User: The target is a four helix bundle protein from unclassified Candidatus Saccharibacteria.

Target sequence: MSEENKYLLEERTLEFSVRIVKHCSRLKQPALQSIRDQLIRSATSIGANYAEANNAASRTDFRNKIFIAKKEAAETKYWLSLIIKLGDDTEEAQYLKEEAQGILMTLQKIINTLRDKSENRKR

Starting nanobody, numbered sequentially along the chain: EVQLVESGGGTVQPGGSLRLSCEVSGTISGVLFFGWDRQAPGKQRELVATINSKGDLDYADSVKGRFAISRDKDKNTVYLEMNNLKPEDTAVYYCDVLRPVIETGGVRESWGQGTQVTVSS

Modelled complex:
Amino acid sequence: MSEENKYLLEERTLEFSVRIVKHCSRLKQPALQSIRDQLIRSATSIGANYAEANNAASRTDFRNKIFIAKKEAAETKYWLSLIIKLGDDTEEAQYLKEEAQGILMTLQKIINTLRDKSENRKR
Amino acid sequence: EVQLVESGGGTVQPGGSLRLSCEVSGTISGVLFFGWDRQAPGKQRELVATINSKGDLDYADSVKGRFAISRDKDKNTVYLEMNNLKPEDTAVYYCDVLRPVIETGGVRESWGQGTQVTVSS
């Protein structure tokens, strides 16, 4: 078993994307079709932008890709809140919303680490 | 855990050249950027140059065309070739590494002890 990859944000965002897609496949209501499509797009974009960040040519480019991934996480939270209010108040939907928040917070911590260079201890 | 040891600093006259070296040891797989920072007296630390795992280079505007970062993967060593040095390049130069933190998914930046570069007549 490969447990060393469970802590990598790349693996976490991939697993999140899989769960989002599987959850959306269970939402059969035709009225939700457009919302499901938008939720899938934003949710899968989190990991895609994070993977792009890991190939960034500069630290500025890296930070910008991380910021885009954070924006997609915030958008994903919005879509999850919307489907919950429209009747998908399930244990899985609530879990996915909390996971989107957790991913967003991790991405924010990366941004903060990169911005704190000038505030690093008396250097 | 990454350990960084800088060397090659010294005193040179304006227009002179120096080559800094940084020996990198420990767990270096997954490193996003190797780089050089500097901190002049009374100023904030600034990023000077970076090289990623693919060999892409980036430089601060103040050093473009004068400094060159490179990496010898076989020796796990990062270099900074500094040419046409100016008094404003006087600073402590730090080798740095940005890498992911497996447990949190975040990133961590590590620095060495630094090496002094002084440019004066």

Model: All structures and binding effects here are computational predictions, with no experimental measurements behind them.

User: The first trial is I102V, in the binder's CDR3, where Ile102 grazes target Leu8. If we make it, do we lose predicted affinity?

Model: No, predicted affinity is kept. Val102 rests against target Asn5, Lys6 and Leu8, so a smaller hydrophobic side chain seems to serve equally well. The starting design remains the running best.

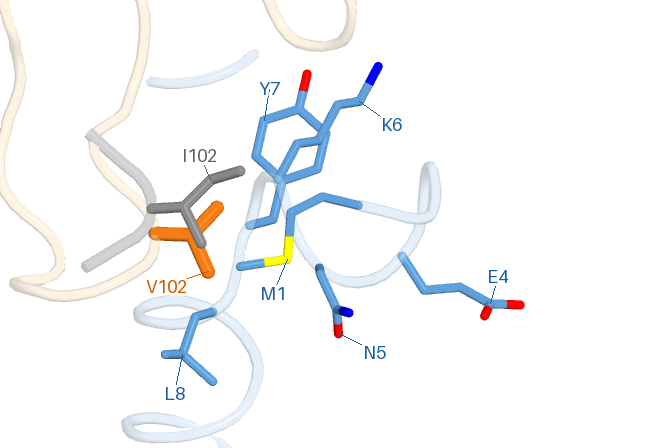
I102V near target Asn5, Lys6 and Leu8, with the old side chain gray, the new one orange and target residues blue. These views use one predicted model apiece and draw its polar contacts as dashes; only those that persist from model to model count as bonds in the text.

User: CDR3's Gly106 lightly touches target Thr106 and Ile110. Compared with the running best, does G106L improve binding?

Model: No, modelled binding is on a par, so Gly106 stays. Leu106 lies against target Thr106 and Lys109, but that packing apparently adds little.

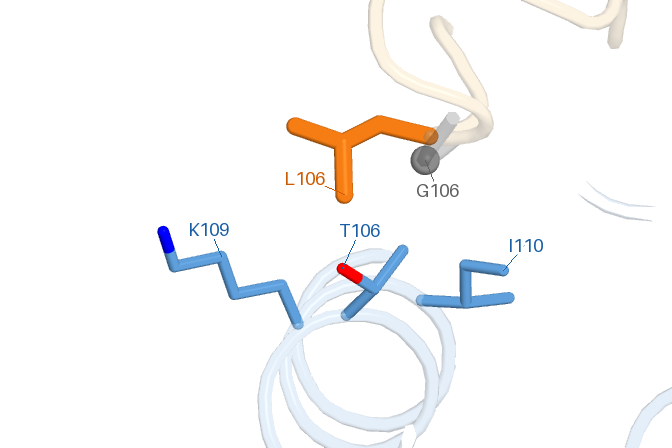
G106L beside target Thr106, Lys109 and Ile110.

User: CDR1's Leu32 contacts target Asn54 and Phe62, and CDR2's Thr50 meets target Arg59. If the running best acquires L32V and T50Y, which way does binding move?

Model: Far downward, most likely. No reliable binding pose is predicted. Valine may fall short of target Phe62, or tyrosine may crowd target Arg59, but the effects cannot be separated.

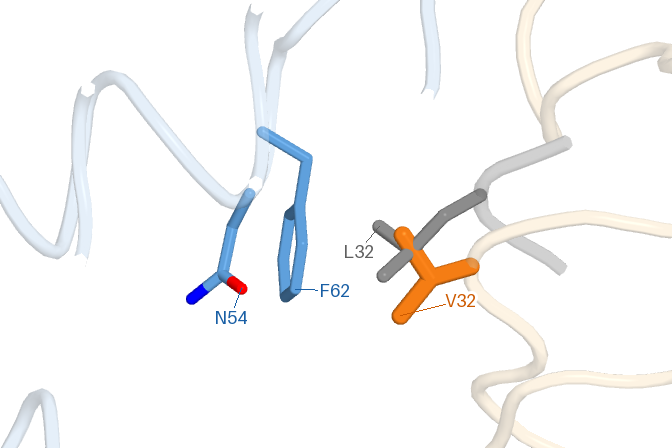
L32V with target Asn54 and Phe62.

User: CDR3's Gly105 brushes target Leu9, Tyr50, Thr106 and Ile110. Is the G105R variant a stronger binder than the running best?

Model: No, it is predicted to be much weaker and cannot be placed with confidence. A long, positive side chain may fit poorly so near target Arg12.

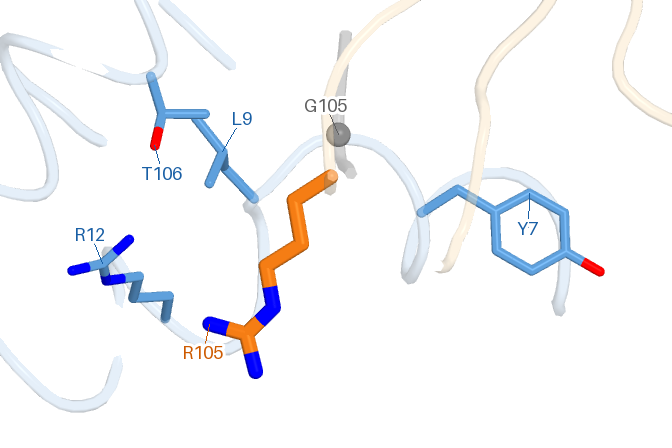
G105R among target Tyr7, Leu9, Arg12 and Thr106.

User: CDR3's Glu109 forms salt bridges with target Arg59 and Lys117. Does E109P bring about stronger binding?

Model: No, computed binding weakens. Pro109 sits against target Thr113, which probably cannot make up for the lost charge pairing. Proline may also constrain the loop.

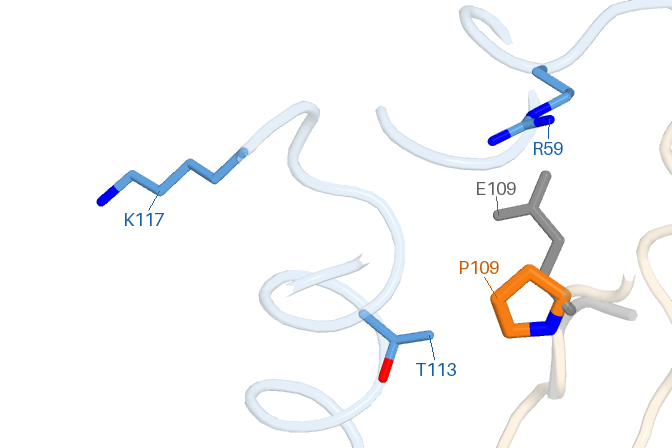
E109P with target Arg59, Thr113 and Lys117.

User: CDR2's Asn52 hydrogen-bonds to the backbone of target Ala56, while CDR3's Val107 nestles against target Phe62, Ile110 and Thr113. Does a variant with N52M and V107S outperform the running best?

Model: No, it is predicted to underperform badly, with no dependable pose. Methionine cannot replace that hydrogen bond, and serine is a poor match for a largely hydrophobic patch. Either or both could be responsible.

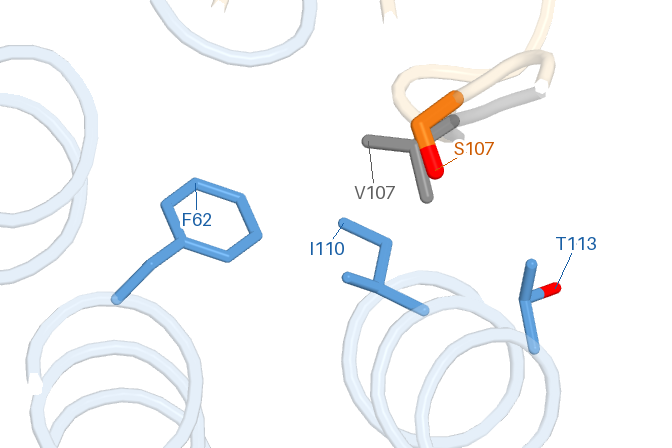
V107S, laid onto the earlier design's pose, with target Phe62, Ile110 and Thr113.

User: In CDR3, Val101 has no lasting target contact, and Gly105 only skims the surface. If we make V101D and G105Q, do we lose affinity?

Model: No, we gain predicted affinity, and this becomes the running best. Gln105 hydrogen-bonds to target Arg12 and the backbone of target Tyr7, while Asp101 finds no steady partner. Framework Arg45 also comes near the like charge of target Lys117. The hydrogen bonds are a plausible reason for the gain, though Asp101 may contribute indirectly.

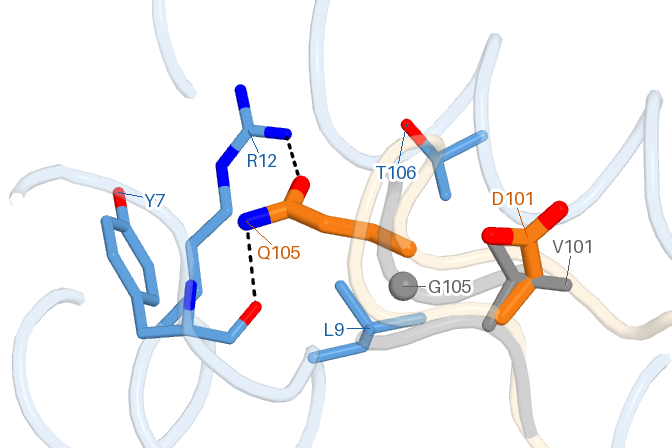
G105Q and V101D with target Tyr7, Leu9, Arg12 and Thr106.

User: Binder Gln105 now bonds to target Tyr7 and Arg12. Compared with the running best, does Q105I improve binding?

Model: No, predicted binding declines sharply. The pose shifts, and Ile105 merely grazes target Leu9 and Thr106. With Asp101 still present, this suggests that glutamine's polar tip helps hold the binder in place.

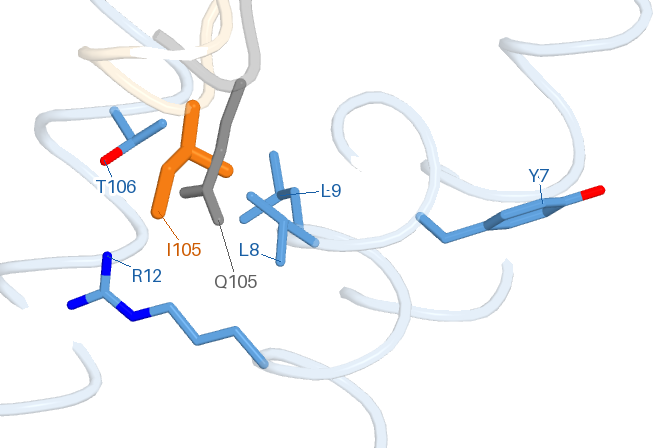
Q105I near target Tyr7, Leu9, Arg12 and Thr106.

User: Binder Ile102 now rests on target Lys6 and Tyr7. If the running best acquires I102M, which way does binding move?

Model: Probably nowhere; the prediction stays flat, and Ile102 is retained. Met102 contacts target Tyr7 and Leu8, apparently an even trade.

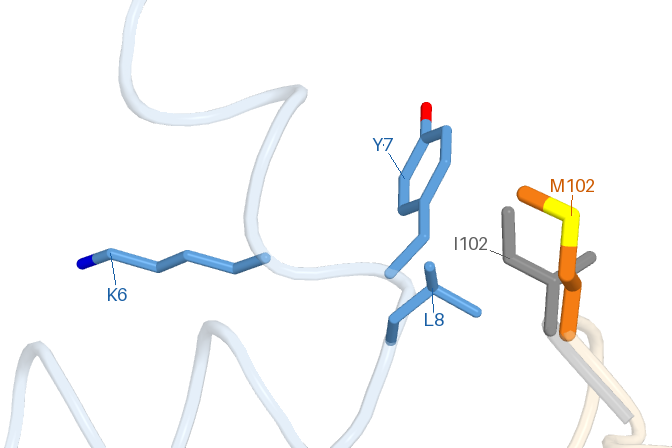
I102M beside target Lys6, Tyr7 and Leu8.

User: CDR2's Asp56 and Asp58 touch Ala57 and Ser58, respectively, in a target loop. Is a variant with D56W and D58Y a stronger binder?

Model: No, it is modelled as far weaker. The rings touch the same residues, but binder Gln105 loses its bond to target Tyr7, and framework Arg45 and Leu47 part from target Lys117. The added bulk may nudge the binder, or the lost negative charge may matter on this basic surface.

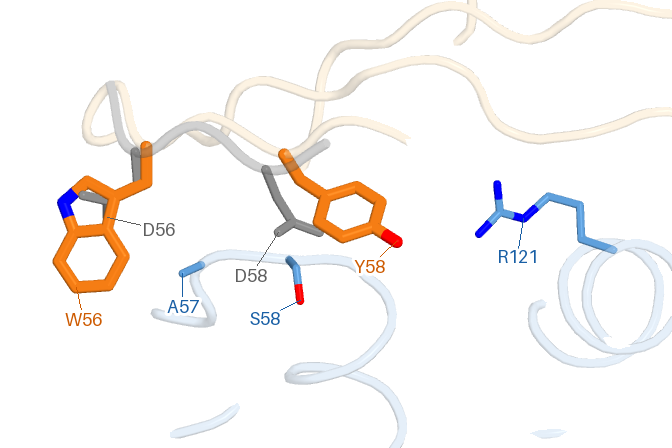
D56W and D58Y with target Ala57, Ser58 and Arg121.

User: CDR1's Phe33 covers target Ala56 through Arg59 plus Phe62, and CDR3's Ile102 meets target Lys6 and Tyr7. Do F33I and I102F bring about stronger binding?

Model: No, predicted binding weakens greatly. The binder sits differently, with Ile33 against target Lys109, Asn112 and Thr113, and Phe102 without a stable contact. Losing Phe33's broad ring is a likely cause, although neither mutation is tested alone.

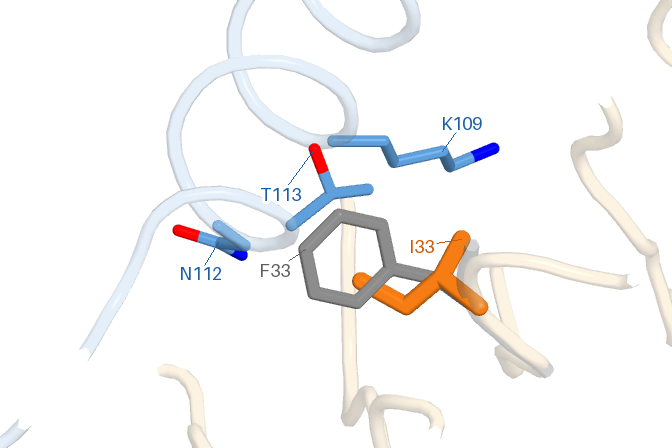
F33I, with the old binder laid onto the new pose, near target Lys109, Asn112 and Thr113.

User: CDR3's Pro100 just reaches target Leu8. Does the P100H variant outperform the running best?

Model: Yes, it is predicted to outperform, and it becomes the running best. His100 hydrogen-bonds to target Asn54, and binder Lys54 to target Asn55, while binder Gln105 gives up its bond to target Tyr7. Histidine offers a polar group that proline lacks, and the new bonds seem to outweigh the lost one.

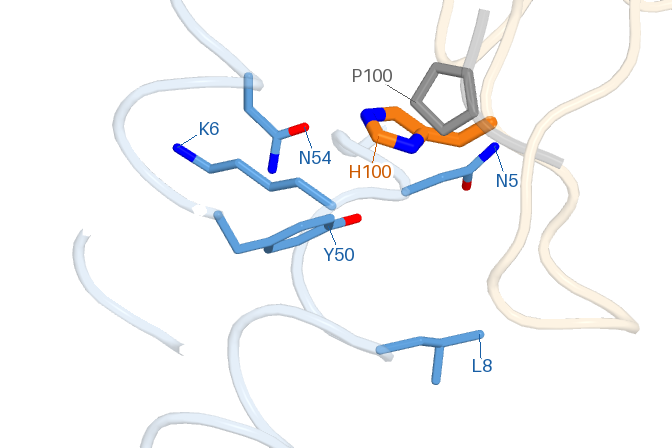
P100H with target Leu8, Tyr50 and Asn54.

User: CDR1's Ser29 has no steady partner, and CDR3's Val107 contacts target Phe62, Ile110 and Thr113. If we make S29F and V107I, do we lose affinity?

Model: No, computed affinity holds, though neither mutation is carried forward. Phe29 reaches target Leu8, and Ile107 adds target Leu114. However, binder Leu98 leaves Leu114 and binder Lys54 loses its bond to target Asn55, so gains and losses may cancel.

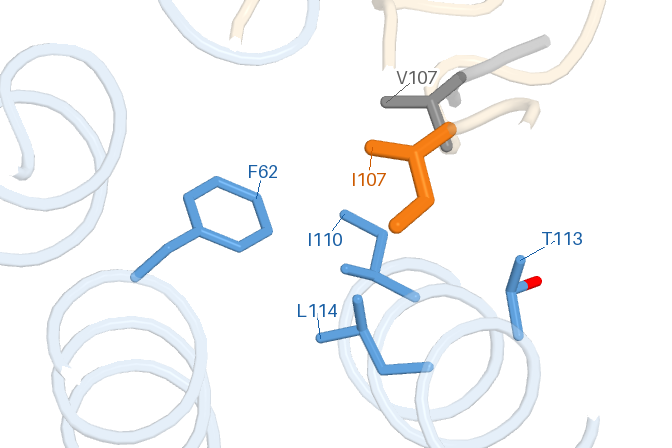
V107I among target Phe62, Ile110, Thr113 and Leu114.

User: CDR2's Asp58 lies against target Ser58, and CDR3's Thr104 brushes target Thr106. Compared with the running best, do D58S and T104K improve binding?

Model: No, predicted binding declines. Both new residues keep the old contacts, which leaves the drop unexplained. A more positive binder may be less suited to this basic surface.

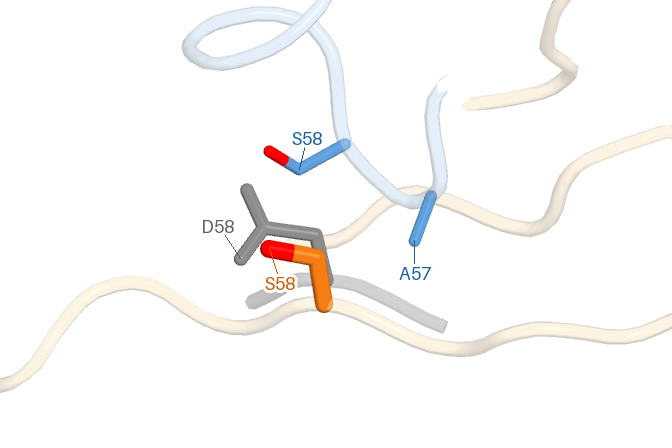
D58S beside target Ala57 and Ser58.

User: CDR1's Ile28 makes no persistent contact, and CDR3's Ile102 now rests on target Asn5. If the running best acquires I28T and I102R, which way does binding move?

Model: Probably nowhere; modelled binding stays flat, and the running best stands. Thr28 also lacks a steady partner, while Arg102 lies along target Asn5 and Lys6. Both positions appear tolerant.

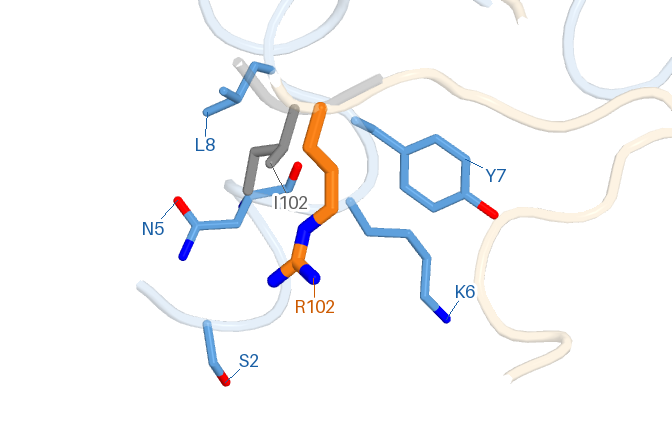
I102R near target Asn5, Lys6, Tyr7 and Leu8.

User: Which design is best overall?

Model: The one carrying P100H, V101D and G105Q, which has a confidently modelled interface and is predicted to bind far better than the start.

Final sequence: EVQLVESGGGTVQPGGSLRLSCEVSGTISGVLFFGWDRQAPGKQRELVATINSKGDLDYADSVKGRFAISRDKDKNTVYLEMNNLKPEDTAVYYCDVLRHDIETQGVRESWGQGTQVTVSS

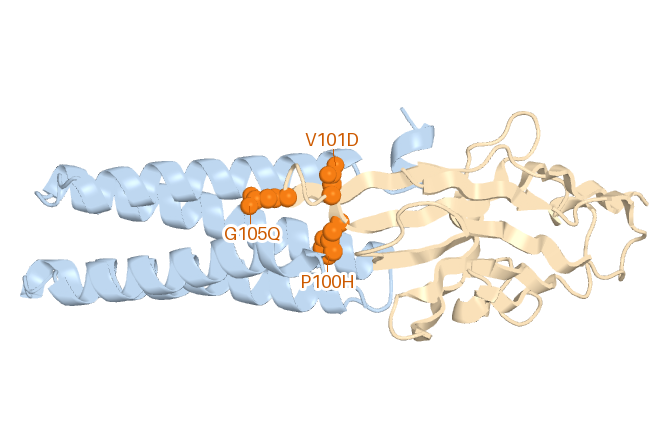
The final complex, with the target pale blue, the binder pale orange and the side chains changed by P100H, V101D and G105Q as orange spheres.

User: What does this target want from a binder?

Model: The predictions favor hydrophobic packing around target Phe62, supplied by binder Leu32, Phe33, Leu98 and Val107. They also favor acidic partners for the target's basic residues: binder Glu109 for Arg59 and Lys117, and binder Asp37 for Lys117. Polar side chains complete the interface, with binder His100, Gln105, Lys54 and Asn52 hydrogen-bonding to target Asn54, Arg12, Asn55 and the Ala56 backbone, respectively.

Binder position 102 accepts several side chains, and extra packing at 106 brings no predicted gain. The predictions argue against arginine or isoleucine at binder position 105 and proline at 109. Less certainly, because those mutations come in pairs, they disfavor shrinking the binder's hydrophobic residues at 32, 33 and 107, putting bulky side chains in CDR2, and replacing its Asp58 while adding positive charge.